# Reading a minibinder interface on an RES domain protein

A tyrosine on one of the target's helices offers a binder two kinds of contact: a ring to lean against and a hydroxyl to hydrogen-bond with. It belongs to an RES domain-containing protein from Gammaproteobacteria, here paired with an 84-residue minibinder. Every structure below is a model, and each effect on binding is calculated rather than measured.

Target sequence: MILFRALHKRYVSQWNEYDKGSSFKDGARWNQANTPVMYFSSNVQNAMLELANYATTPTIANGLFVIGAFECTALRLKELDPKMLPNGWEQYPFHIATQDYGSTILHDDDYDGLVVPSCAINTTLASSPHNEVRRSLYANVILNPEKPAFKTMKLMDTFEPIYSNRMFN

Starting binder: MEEKYRQFEERVKKLKPKYREKARETFDYLVKELKKLGLDNPENLSLAINLVIFIYGGGSQFKIAETLEEIIEDLKIVIKVYNQ

Co-folded model of the target and the binder:
Amino acid sequence: MILFRALHKRYVSQWNEYDKGSSFKDGARWNQANTPVMYFSSNVQNAMLELANYATTPTIANGLFVIGAFECTALRLKELDPKMLPNGWEQYPFHIATQDYGSTILHDDDYDGLVVPSCAINTTLASSPHNEVRRSLYANVILNPEKPAFKTMKLMDTFEPIYSNRMFN
Amino acid sequence: MEEKYRQFEERVKKLKPKYREKARETFDYLVKELKKLGLDNPENLSLAINLVIFIYGGGSQFKIAETLEEIIEDLKIVIKVYNQ
């Protein structure tokens, strides 16, 4: 399985220092604060969309970041049942139900993490009557970096994102 | 210069309260460093605003620059890329 994540160019070798990020310190959509966590994408497109959501300009993303590709094996992942996706799951401030669910799975000894829908993709797809269309949102792979299976992950490659200077201008 | 600080403050309001003062301190530092380098034109000041808002906003989810020395080095990279 190949996973993707944006990495600051200066800190590529320190990619697994999860405790420096706000997802751990403050919580994020799928975890409570102080849950060991790292967010990955199952495809490069979602990783780039996630970076684009946080970058204030293409110049910052192009200049400071790379996309890391990670090889991982034997991950025990809980896939979110689409029927359990609460109304307002895409909101900010984050929905407590998604934070509680994610932290519960991340602490569960039976799992290394979870697979959930991404808000970086068109979230209106969640209401499609077609299962394959709804499942196209499942681009977030959220891992507990304290689990043994996570420690076998290897950064296999990096490549520069190329965002247009006209992006959203 | 006054206009750039006004633009910065409009965006600082959207940061989590706990990061706002640090963002102001960092922006002040970057402005001073750009002045020393003769690089304090409006375009570079806008890049500095964008970098600070990124660091203390959505960028905080990544491992990123932690010291003022690292942040000014990142700003120099951003300026170089902008002018390519």
């Amino acid at each position: 399985m190949i996973l993707f994540r944006a990495l600051h160019k200066r800190y590529v070798s320190q990619w697994n220092e999860y405790d420096k990020g706000s997802s751990f310190k403050d919580g994020a959509r799928w975890n409570q604060a102080n849950t060991p966590v790292m967010y990955f994408s199952s495809n490069v497109q979602n990783a780039m969309l996630e970076l684009a959501n946080y970058a204030t300009t293409p110049t910052i993303a192009n200049g400071l970041f790379v996309i890391g590709a990670f090889e991982c094996t034997a991950l025990r992942l809980k896939e979110l049942d689409p029927k359990m996706l609460p109304n307002g799951w895409e909101q900010y401030p984050f929905h407590i139900a998604t934070q509680d669910y994610g932290s519960t799975i991340l602490h569960d000894d039976d799992y290394d993490g979870l697979v959930v829908p991404s808000c970086a993709i068109n979230t209106t797809l969640a209401s499609s009557p077609h299962n394959e269309v709804r499942r196209s949102l499942y681009a977030n792979v959220i891992l507990n970096p304290e689990k043994p299976a996570f420690k076998t992950m290897k950064l296999m490659d990096t490549f520069e994102p190329i965002y247009s200077n006209r992006m959203f201008n | 210069m006054e206009e750039k600080y006004r633009q910065f403050e409009e965006r600082v309001k959207k940061l989590k309260p706990k990061y706002r003062e640090k963002a102001r301190e960092t922006f002040d530092y970057l402005v001073k460093e750009l002045k020393k380098l003769g690089l304090d034109n409006p375009e570079n000041l806008s890049l500095a605003i964008n970098l600070v808002i990124f660091i203390y906003g959505g960028g905080s989810q990544f491992k990123i620059a932690e010291t003022l020395e690292e942040i000014i080095e990142d700003l120099k990279i951003v300026i170089k890329v902008y002018n390519q």

That tyrosine is target Y54. In the starting model it meets binder F54, Q61 and F62, from the third helix and the following loop. The binder's fourth helix lies along target T59, I60, G63 and L64, while binder K16, K18 and Y19 gather around target D26. Each candidate adds one or more swaps to the template, the best design so far.

## The third helix and its neighbors

What happens when the starting binder takes G58A, K63Y and E70R together?

Prediction: Computed binding drops sharply. No reliable pose emerges, so there are no new contacts to read. In the template, binder G58 grazes target Y54, binder K63 forms a salt bridge with target E17, and binder E70 hydrogen-bonds to target Y11. Added bulk or the charge reversal could be responsible, but the swaps cannot be separated.

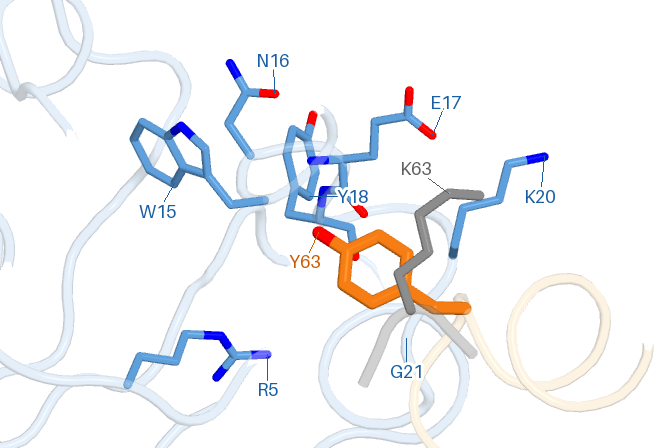
K63Y, laid onto the template's pose near target E17, K20 and R5, with the old side chain gray, the new one orange and target residues blue. The close-ups each come from a single predicted structure, whose polar contacts are dashed; the text follows the consensus of the predictions, so the two can differ.

How does N50F, an aromatic ring for an amide in the third helix, fare?

Prediction: The candidate ranks about level with the template, which stays. Like the asparagine, binder F50 rests against target T56 and T57 and hydrogen-bonds to T56 through its backbone. A backbone bond needs no particular side chain, which may explain the tolerance.

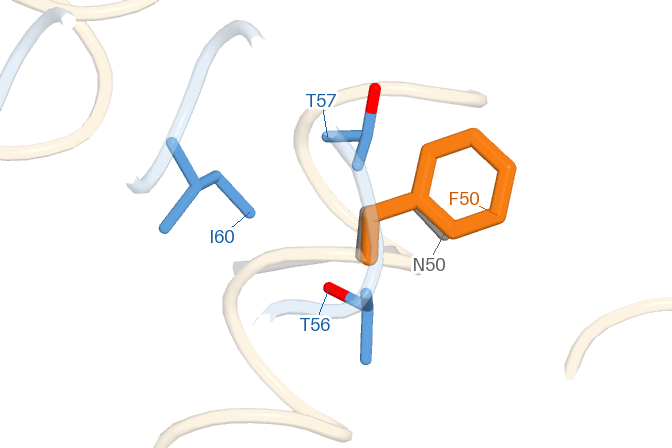
N50F beside target T56, T57 and I60.

What does F62Y do by adding a hydroxyl to a ring in the loop?

Prediction: It is predicted to boost binding, and this candidate becomes the template. Binder Y62 keeps the phenylalanine's contacts with target A6, L51 and F65 but gives up target Y54. Elsewhere, binder Y82 reaches target T59, and binder L51 leaves target I60. The hydroxyl shows no hydrogen bond, so the contacts do not clearly explain the gain.

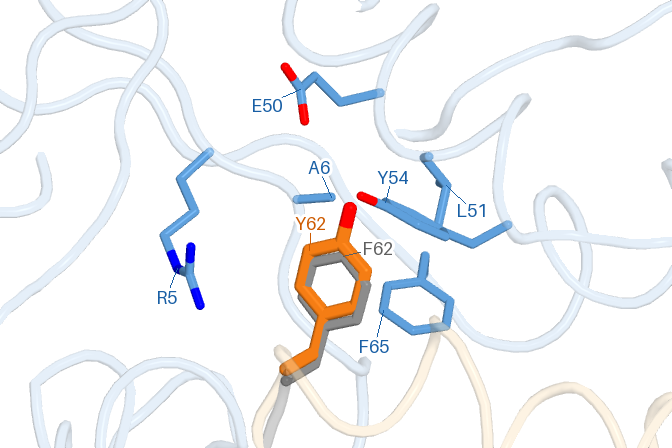
F62Y among target A6, L51, Y54 and F65.

Does it matter if R11K exchanges one positive side chain for another in the first helix?

Prediction: Computed binding is essentially unchanged, and the swap is not kept. Binder R11 only brushes target T56 in this template, and the lysine finds no lasting partner. There seems to be little contact to lose.

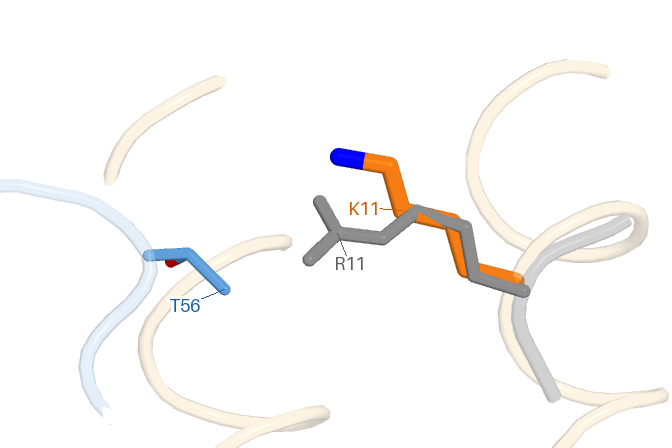
R11K near target T56.

## The pocket lined by target A6, L51 and F65

Where does a candidate carrying N50D, Q61E and Y62Q land?

Prediction: It ranks lower. Binder Q62 still touches target A6 and F65 but loses target L51. Binder E61 keeps the hydrogen bond to target Y54 but loses the backbone bond to target S22, while binder D50 bonds to target T56 through its backbone. Glutamine probably fills a hydrophobic pocket less well than a ring, though the added negative charges may contribute.

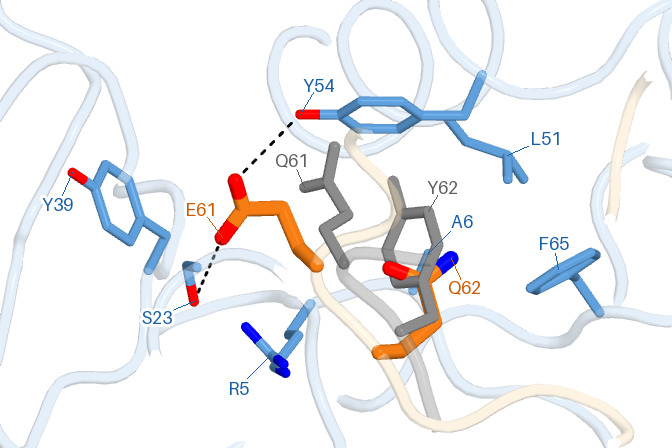
Q61E and Y62Q with target R5, A6, Y39, L51, Y54 and F65.

What about Y62K on its own?

Prediction: The calculation strongly disfavors it and yields no trustworthy pose. The template's ring sits against target A6, L51 and F65. Lysine would bring a flexible, charged chain to those nonpolar surfaces, a likely mismatch.

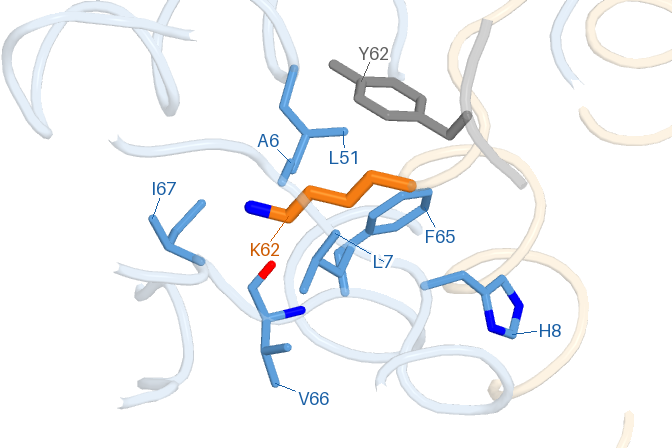
Y62K, laid onto the template's pose near target A6, H8, L51 and F65.

And if Y62Q is combined with F8L and Y82H?

Prediction: This candidate ranks far lower, and its placement on the target is uncertain. It removes the pocket ring and alters binder Y82, which touches target T59. Binder F8 has no regular target contact, so F8L might act through the binder's own fold. Y62Q still allowed a pose with different companions, suggesting that the other swaps matter here.

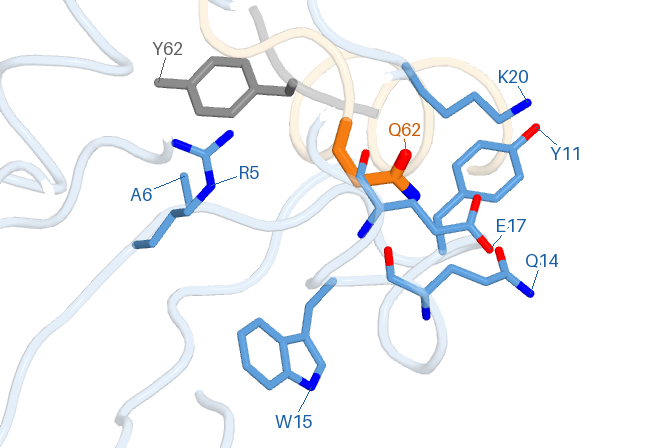
Y62Q, laid onto the template's pose, with target R5, A6, Y11 and E17.

## The loop and the start of the fourth helix

How do N50S, K63V and L68F perform as a set?

Prediction: Computed binding goes up, and all three swaps enter the template. Binder V63 gives up the lysine's contact with target Q14 and salt bridge with E17, lying instead against target Y11 and K20. Binder S50 only skims the target, and position 68 stays out of steady contact. Binder E70 also loses its hydrogen bond to target Y11. A compact nonpolar residue may suit position 63, but the contacts do not account for the gain, and no single swap can claim it.

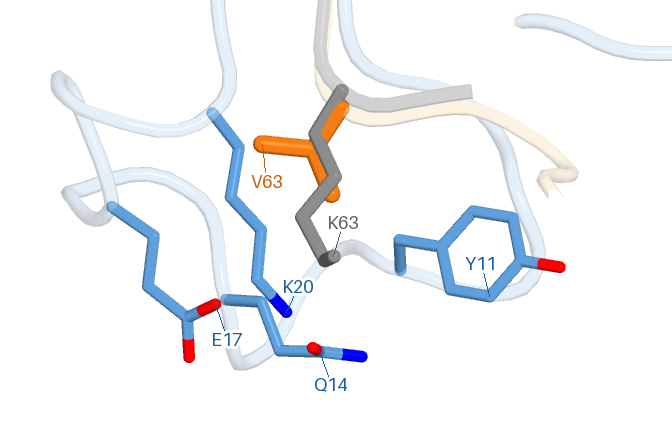
K63V with target Y11, Q14, E17 and K20.

What follows from Y62F together with A65D and E70D?

Prediction: The combination is computed to be unfavorable. That is despite new salt bridges from binder D65 to target K25 and from binder D70 to target R10. Binder F62 regains target Y54 but leaves target R5, and binder S60 loses its backbone pairing with target S22. The result agrees with the earlier preference for tyrosine without isolating it, and shows that extra salt bridges need not lift a design.

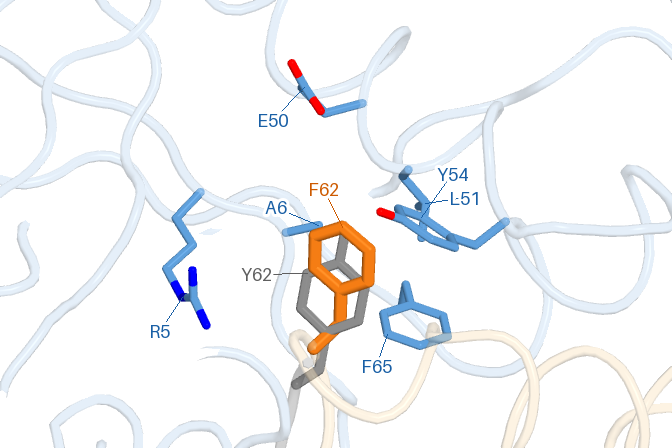
Y62F among target R5, A6, L51, Y54 and F65.

Is E66S, which removes a charge from the loop, felt at the interface?

Prediction: The calculation is largely indifferent, so the template stands. Binder E66 is only just within reach of target K20, and serine makes no persistent contact. Binder V63 also slips away from K20. The glutamate's charge appears dispensable.

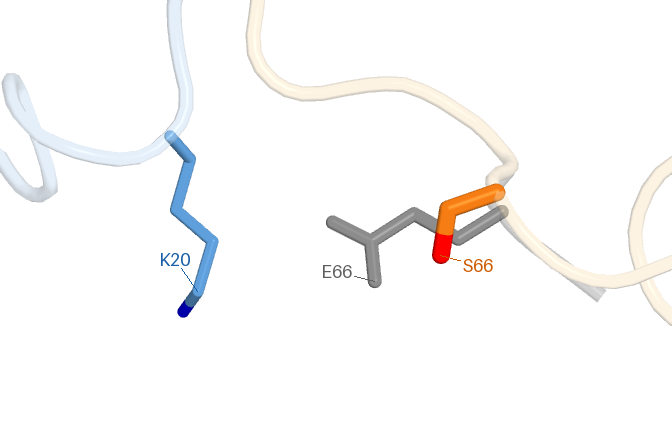
E66S near target K20.

What is the effect of R11A, E70P and Y82F together?

Prediction: They are predicted to diminish binding greatly. In the current template, binder R11 hydrogen-bonds to target T56, which alanine cannot do. Binder P70 keeps the backbone bond to target R10, and binder F82 grazes target T59 as the tyrosine does. Binder F54 loses target L51, and binder Y62 loses target R5. Proline may disturb the fourth helix, but its share of the loss is unknown.

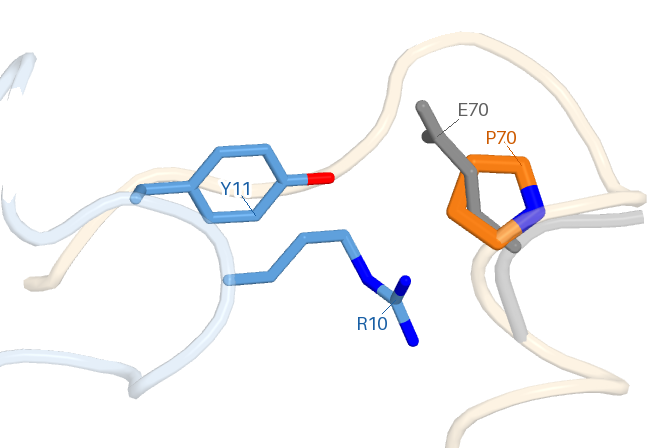
E70P beside target R10 and Y11.

How does the loop respond to E66I?

Prediction: Computed binding falls steeply. Binder I66 makes only glancing contact with target Y11, yet the whole pose shifts. Binder S60 loses its hydrogen bonds to target S22, and binder R11 loses target T56, while binder Q61 finds new bonds to target A6 and G21. Since serine is tolerated here, the likely trouble is isoleucine's branched, hydrophobic bulk rather than the missing charge.

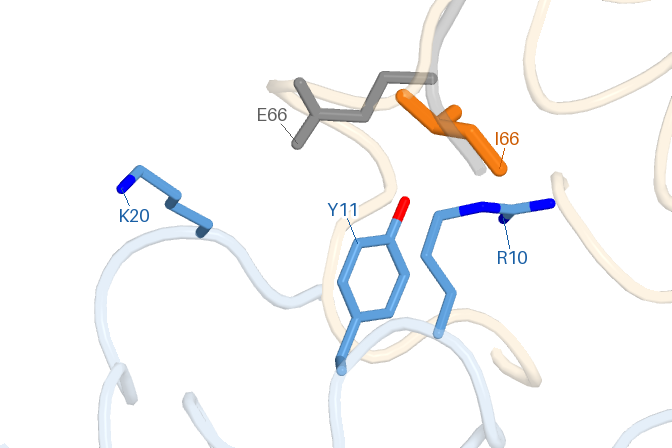
E66I near target R10, Y11 and K20.

## Around target Y54, H8 and D26

What comes of Q61M, a nonpolar side chain of similar length?

Prediction: The swap ranks far below the template. Binder M61 still leans on target Y54 and keeps the backbone bond to target R5, but the hydrogen bonds to target Y54 and S22 disappear. Binder F54 and Y62 also lose some packing. This position seems to need a polar tip as well as the right length.

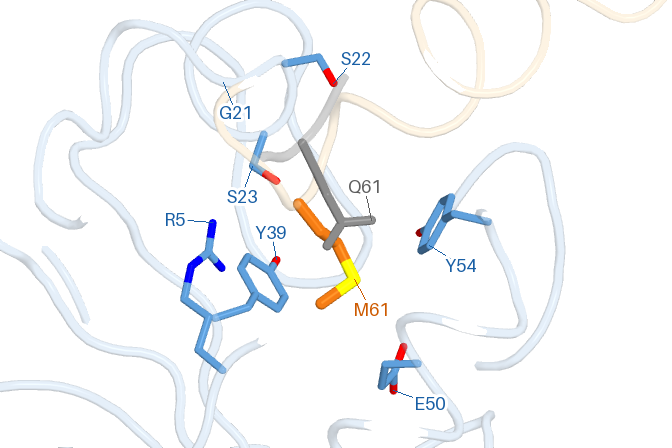
Q61M with target R5, S22 and Y54.

How does the calculation treat K16E, A65S and D74E?

Prediction: It disfavors them heavily. Binder E16 trades the salt bridge with target D26 for a hydrogen bond to target Y92. The longer binder E74 keeps target H8 and L64 but loses the salt bridge with target R10, while binder S65 gains a hydrogen bond to target Y11. The broken charge pairs are plausible causes, though neither is tested alone.

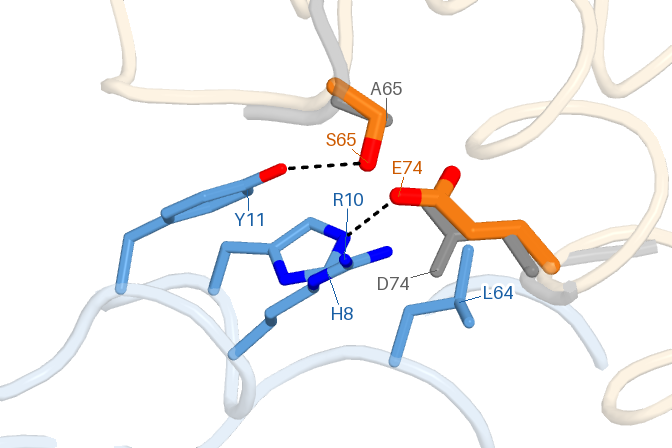
D74E and A65S with target H8, R10, Y11 and L64.

What do K16R, F54E and V78T do together?

Prediction: Computed binding goes down by a wide margin. Binder R16 preserves the salt bridge with target D26. Binder E54, however, loses the ring's contacts with target L51, Y54 and I60, and binder T78 loses target I60 and L64. Placing polar groups on this hydrophobic patch is the likeliest cost, although the swaps are not separated.

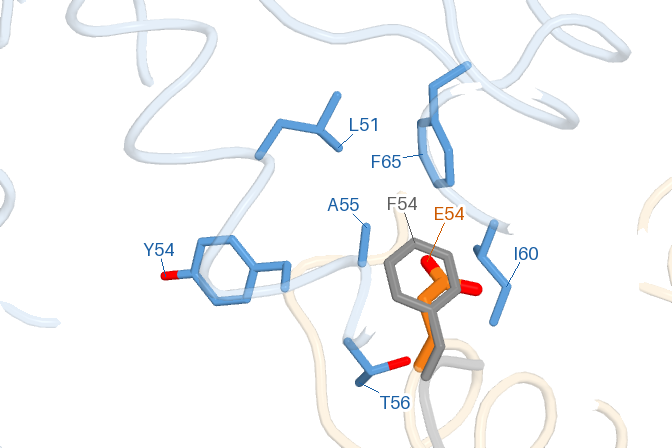
F54E among target L51, Y54, A55, I60 and F65.

## What this target wants

The best design carries F62Y, N50S, K63V and L68F. It ranks far above the start, with a confidently predicted interface.

Final binder: MEEKYRQFEERVKKLKPKYREKARETFDYLVKELKKLGLDNPENLSLAISLVIFIYGGGSQYVIAETFEEIIEDLKIVIKVYNQ

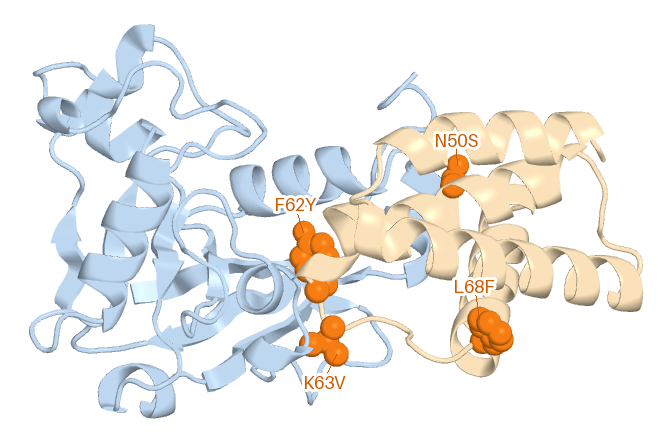
The final complex, with the target pale blue, the binder pale orange and side chains that differ from the start as orange spheres.

The predictions favor an aromatic ring at binder position 62, preferably tyrosine, against target A6, L51 and F65. They also favor glutamine at binder position 61, hydrogen-bonded to target Y54, with binder S60 holding target S22. These preferences at 61 and 62 rest on single swaps.

Grouped swaps give less direct support for binder F54 and V78 on the hydrophobic patch around target I60, a positive residue at binder 16 facing target D26, and aspartate at binder 74 beside target H8 and R10. Binder position 63 can take valine, and position 50 accepts varied side chains.

The calculation argues against lysine in the aromatic pocket, methionine at binder 61 and isoleucine at binder 66, and probably against polar residues on the hydrophobic patch. Throughout, it tends to favor designs that keep the central packing and hydrogen bonds over those that trade them for new polar contacts at the rim.